Engineer: The target is the tail assembly chaperone: MKLTDFYFADRHAAGSKMPILLPNGDDSGEWLQVMGPDCDASIAAGRAYTAAYRAAQDELAPLEAKCEEKKDFTEYNEQINYRAEELNKQLAVEIVIGWSFDDEFSKDALRELLDQYRGLAQAIGKHHTESRKALSSK

The starting minibinder is: SYRRDAADNILFKAKILVGNDEDLEDILEDIKEIFDEFMNSDESDDDEVFQEAVRKMNKLIKKILKLKQ

Co-folded model of the target and the binder:
């Protein structure tokens, strides 16, 4: 093996292609280039996600306390999940580095796509976390 | 379903928050157990069962965030 065969951070920074599925599950033929978890940019994005999530929990702490008194967490569960969906979009903007569309890639254009295509940010995040094994192996 | 998608989203965010932290992997496994029990339940369309599963997973996420401080 060569020394550069151990350059896993470079592989994670280059990422891998995530197929974009249509809502019916069919392959659209388009893809996003998504970084893996173990590069500096992804580590920084994960830290920002963690900080924003903690801030959301702190803001919702009074609501959580009310739900605990009522022994009914429906409202807290809905609010924290809503906040997490917005954070998923921000994470996706940080970890996507390209796409197959003829349009020029930009983070602003990606954010518009994420606002239009519900569920896509979650798919990006799942590909990101799941790509660790492939990007860290031979 | 709406409820299964919501539970899957919670597991996903737990994975992001844990990252590569070996000290947090046991908590992530506990979250996965709650998720798997819910997803394999004949009662996954029962709102009370769903809200309790989500509450349990969110409580463990809170523990993850406390330990990362």
């Amino acid at each position: 093996m060569k020394l550069t065969d151990f350059y896993f951070a470079d592989r994670h920074a280059a990422g891998s292609k995530m197929p974009i599925l249509l809502p019916n599950g069919d392959d659209s033929g388009e893809w996003l280039q998504v970084m893996g978890p173990d590069c500096d940019a992804s580590i920084a994005a994960g830290r920002a996600y963690t900080a924003a999530y903690r801030a959301a929990q702190d803001e919702l702490a009074p609501l959580e306390a009310k739900c605990e008194e009522k022994k009914d967490f429906t409202e807290y569960n809905e609010q924290i999940n809503y906040r997490a969906e917005e954070l998923n979009k921000q994470l996706a903007v940080e970890i996507v580095i390209g796409w197959s569309f003829d349009d020029e890639f930009s983070k602003d254009a990606l954010r518009e796509l994420l606002d239009q295509y519900r569920g896509l940010a979650q798919a990006i995040g799942k590909h990101h976390t799941e790509s660790r094994k492939a990007l860290s192996s031979k | 379903s709406y409820r299964r998608d919501a539970a899957d989203n919670i597991l996903f965010k737990a994975k992001i928050l844990v990252g590569n932290d070996e000290d947090l992997e046991d908590i992530l496994e506990d979250i996965k157990e709650i998720f798997d029990e819910f997803m394999n339940s004949d009662e996954s369309d029962d709102d009370e069962v769903f809200q309790e599963a989500v509450r349990k997973m969110n409580k463990l996420i809170k523990k993850i965030l406390k330990l990362k401080q």

Analyst: Every structure and binding effect here is a computed prediction, not a measurement.

Engineer: Could N9S/L17I strengthen binding?

Analyst: Yes, a large gain is predicted, and this mutant becomes the parent. In helix 1, S9 stays against target Q122 but drops the hydrogen bond to N88. I17 meets target Y49, T50 and Y53, as leucine does. Its branching may fit better, though neither swap is isolated.

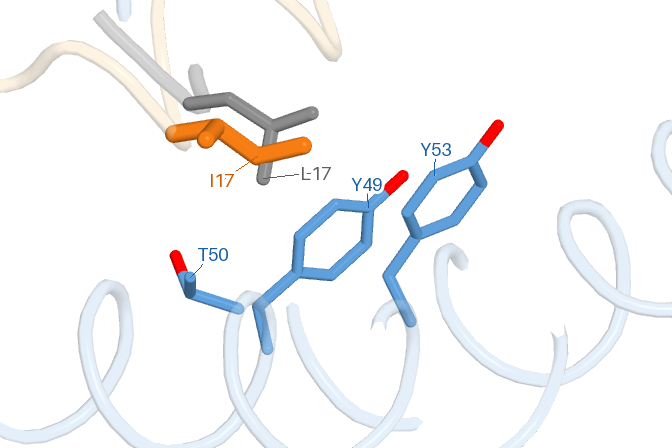
L17I beside target Y49, T50 and Y53, with the old side chain gray, the new orange and target residues blue. These views use one predicted model apiece and draw its polar contacts as dashes; the text follows the consensus of the predictions, so the two can differ.

Engineer: True or false: I16V/N20Y would cost some binding.

Analyst: True, predicted binding falls. The shorter V16 keeps target Y49 but loses L91 and T129, probably loosening the hydrophobic packing. In the loop, Y20 lies against target D38 and I43 but gives up the hydrogen bond to R132.

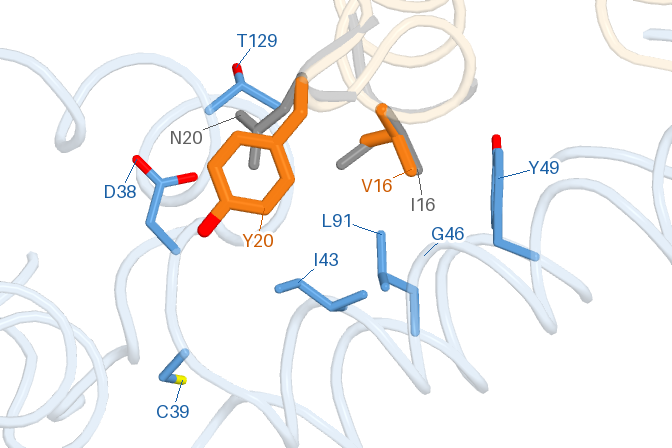
I16V/N20Y near target D38, I43, Y49, L91 and T129.

Engineer: Is K15D/K62S likely to gain or lose affinity?

Analyst: Neither is expected, so the parent stays. D15 still touches target T129. In helix 3, S62 trades a salt bridge with target E64 for a hydrogen bond to Q57, suggesting that bridge is dispensable.

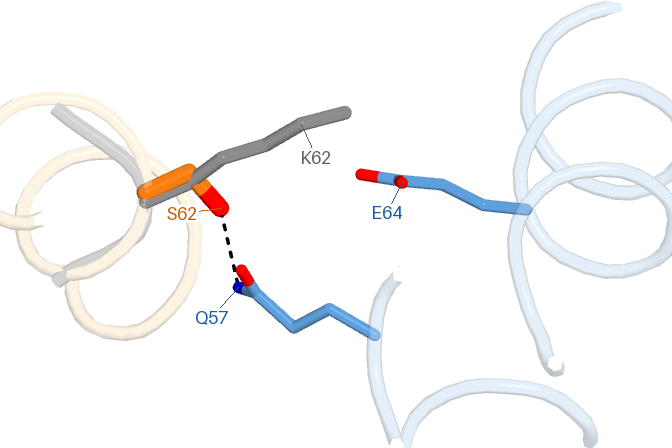
K62S beside target Q57 and E64.

Engineer: If we make D8N/Q51N, do we lose affinity?

Analyst: Yes, predicted affinity falls sharply. Neutral N8 loses the salt bridge to target K126, and the shorter N51 loses its hydrogen bonding to target N77. Either loss could be responsible.

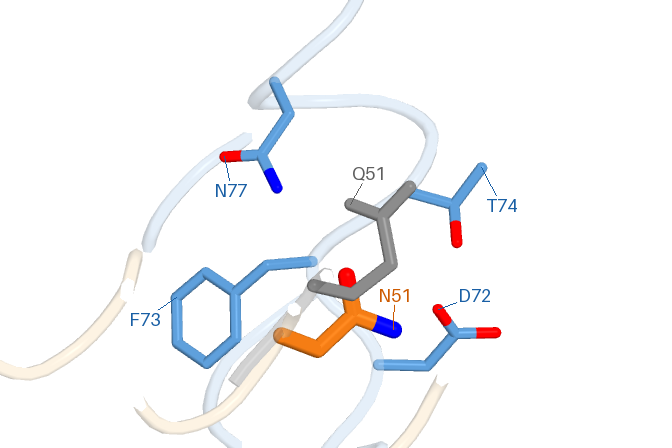
Q51N near target D72, T74 and N77.

Engineer: Could I16V/R55V boost binding?

Analyst: No, it is predicted to reduce binding. V55 keeps the contact with target F73, while V16 again loses target L91 and T129. That repetition implicates the smaller residue at 16 without proving it.

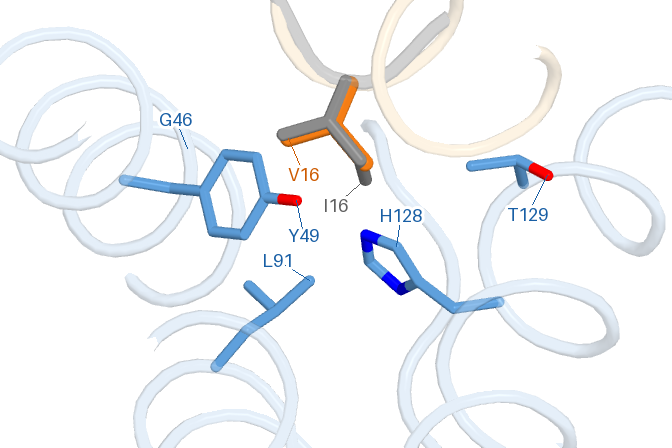
I16V beside target Y49, L91 and T129.

Engineer: True or false: F12L/V54A would weaken binding.

Analyst: False; it gains predicted binding and becomes the parent. L12 keeps target Q122 and G125 but leaves N88, and A54 only grazes target N77. Smaller side chains may let the helices settle better, but the contacts alone don't explain the gain.

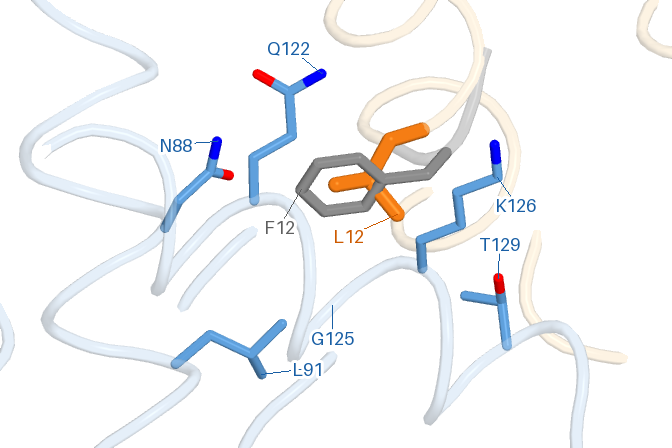
F12L near target N88, Q122 and G125.

Engineer: Assess whether R3F/A6Q gains or loses affinity.

Analyst: Predicted affinity holds about level, and the parent stays. Binder position 3 has no lasting target contact with either residue. Q6 adds a hydrogen bond to target N81, with no evident benefit.

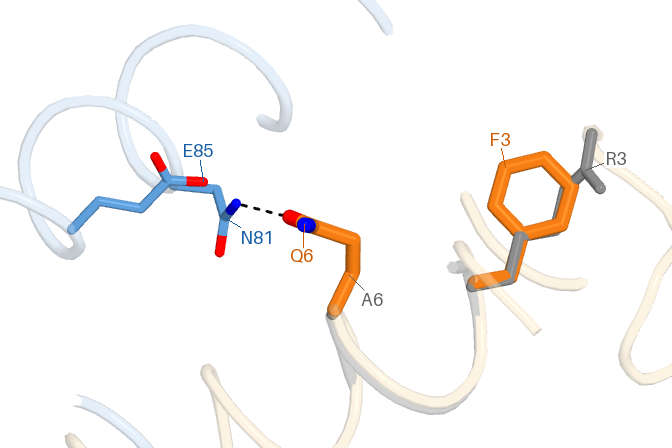
R3F/A6Q with target N81 and E85.

Engineer: Do we lose affinity with I17L/N20Y?

Analyst: Yes, modelled affinity drops. L17 touches the same target residues as isoleucine, and Y20 rests against target D38. A preference for isoleucine's shape would fit, but so would a penalty for tyrosine at 20.

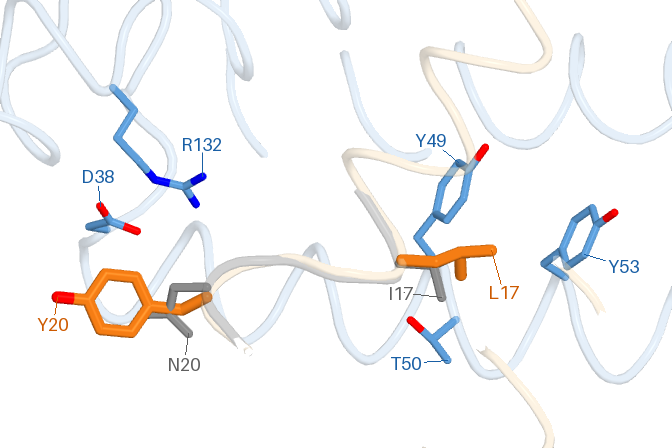
I17L/N20Y near target D38, Y49, T50 and Y53.

Engineer: Could N58R/Q69E improve binding?

Analyst: No, binding is expected to weaken. R58 keeps a hydrogen bond to target N77 and reaches Y76, while binder position 69 stays peripheral. However, binder Q51 loses its packing against target T74 and its backbone hydrogen bond with N77, so arginine's bulk may disturb that patch.

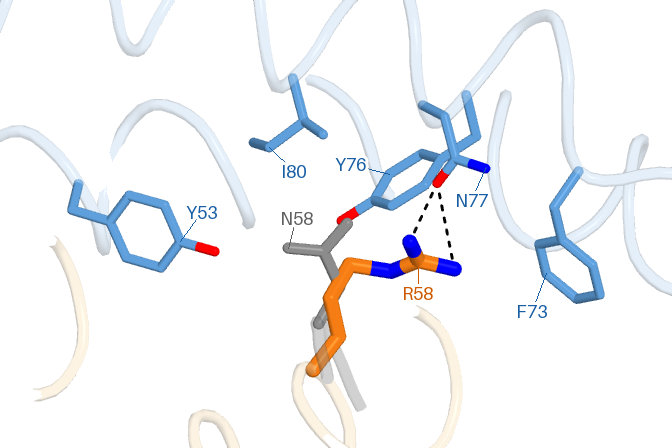
N58R beside target Y76 and N77.

Engineer: True or false: Q51N/A54L would sacrifice some binding.

Analyst: True, a loss is predicted. Yet N51 hydrogen-bonds to target T74 and N77, and L54 adds packing against that same target asparagine. The contacts offer no clear explanation.

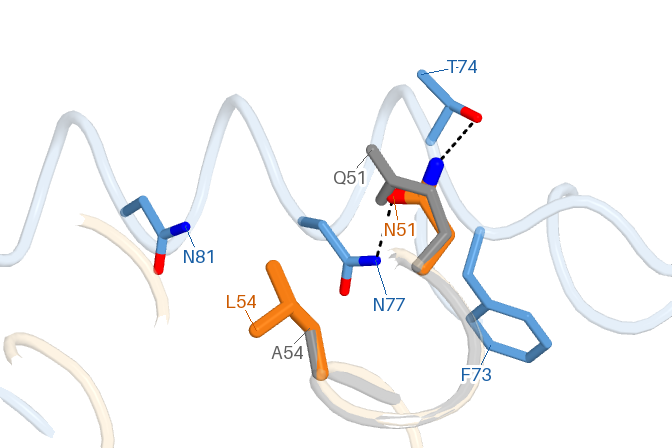
Q51N/A54L near target T74 and N77.

Engineer: Would A6Q/Q69E gain or lose affinity?

Analyst: Computed affinity stays about the same, so neither swap is kept. Q6 again hydrogen-bonds to target N81, perhaps merely replacing a bond to water. The binder's terminal E69 only brushes target R54, as glutamine does.

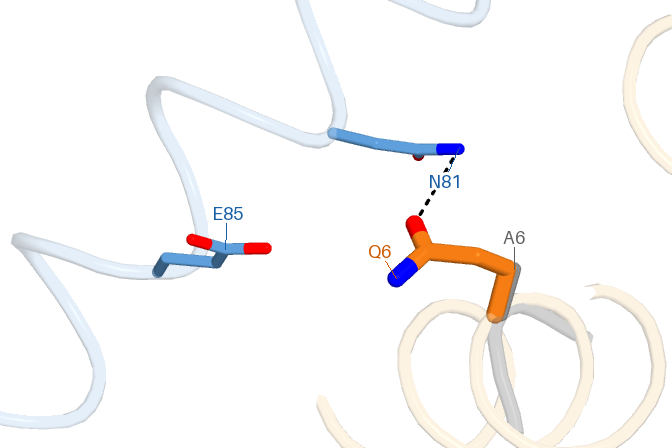
A6Q beside target N81 and E85.

Engineer: If we make L12F/I17V, does affinity fall?

Analyst: Yes, a large drop is predicted. F12 regains target N88 and touches K126 but leaves Q122. V17 no longer reaches target Y53, suggesting that isoleucine's length matters, though the return of phenylalanine may share the blame.

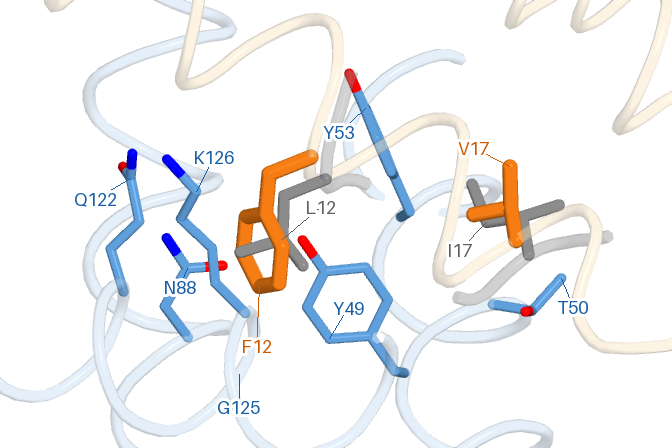
L12F/I17V near target Y53, N88, Q122 and K126.

Engineer: Could K13Y/L65E tighten binding?

Analyst: No, predicted binding declines. Y13 lies against target Y49, T50 and Y53 but lacks lysine's hydrogen bond to Y53. E65 abandons target Y53 and R54 for a hydrogen bond to Q57, and binder D8 loses its salt bridge. The lost nonpolar packing at 65 is one plausible cause.

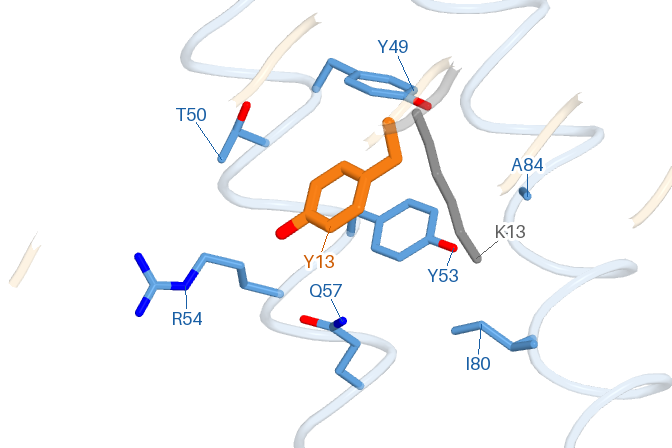
K13Y beside target Y49, T50 and Y53.

Engineer: True or false: K13V/A54L would cost binding.

Analyst: False; predicted binding is retained, and the parent stays. V13 contacts target Y49 and Y53 without a hydrogen bond, so packing may suffice there. L54 touches target N77 and appears tolerated, which points toward Q51N as the liability in Q51N/A54L.

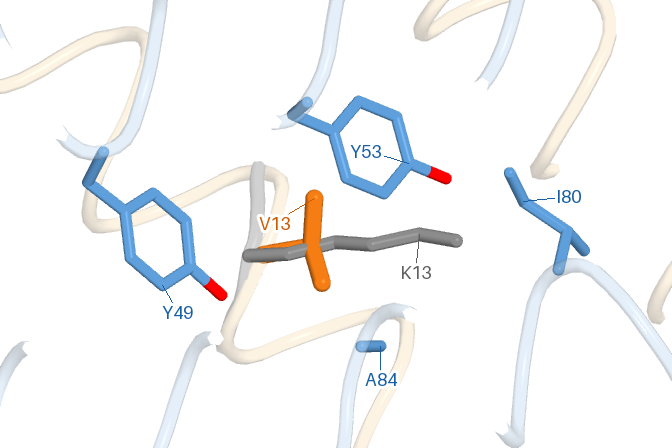
K13V near target Y49 and Y53.

Engineer: Assess which way A54T/L65D moves affinity.

Analyst: It is expected to lose affinity. T54 meets target N77, and D65 keeps target Y53 while forming a salt bridge with target R54. Binder N58, though, loses its hydrogen bond to target N77. Both mutants with an acid at 65 fare worse, suggesting that leucine better suits this partly aromatic surface.

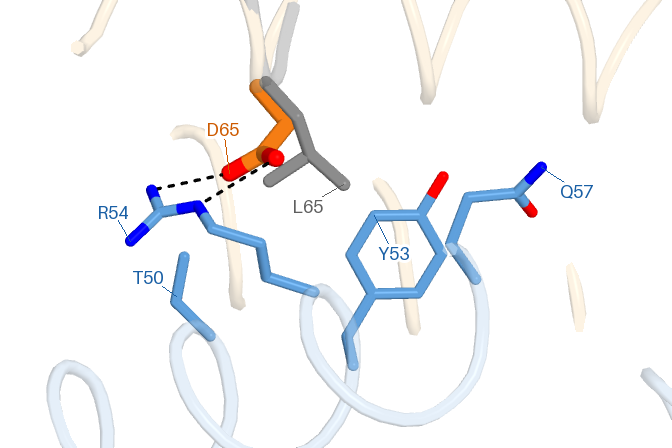
L65D beside target Y53 and R54.

Engineer: With S9H/R55E, do we lose affinity?

Analyst: No, predicted affinity is kept, and the parent is unchanged. H9 nestles among target N81, A84, E85, N88 and Q122, hydrogen-bonding to the asparagines, while E55 still touches target F73. The cost of burying polar groups may offset the added contacts.

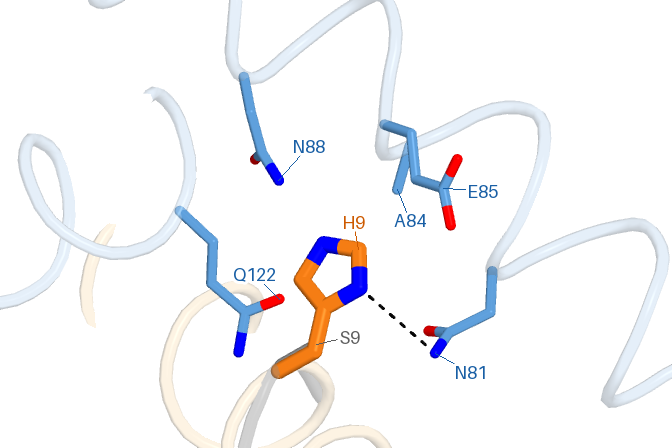
S9H near target N81, A84, E85, N88 and Q122.

Engineer: Which design comes out best overall?

Analyst: N9S/F12L/L17I/V54A, which is predicted to bind far better than the start, with a confidently modelled interface: SYRRDAADSILLKAKIIVGNDEDLEDILEDIKEIFDEFMNSDESDDDEVFQEAARKMNKLIKKILKLKQ

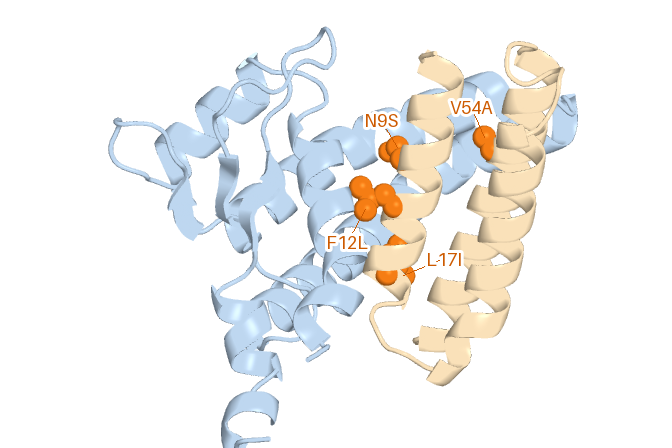
The final complex, with the target pale blue, the binder pale orange and side chains that differ from the start as orange spheres.

Engineer: What does this target want from a binder?

Analyst: The swaps come in pairs, so preferences at single positions are inferred. The predictions favor a hydrophobic center: binder I16 against target Y49 and L91, binder I17 across target Y49, T50 and Y53, and binder I61 and L65 against target Y53. Binder position 13 joins that packing as either lysine or valine.

Around this center, they favor an acidic D8 for target K126, and the amides of Q51 and N58 for target N77. Leucine at 12 together with alanine at 54 does better than the larger starting pair.

They disfavor shortening binder position 16, 17 or 51, and placing tyrosine at 20, arginine at 58 or an acid at 65. Extra hydrogen bonds from positions 6 and 9 bring no predicted gain.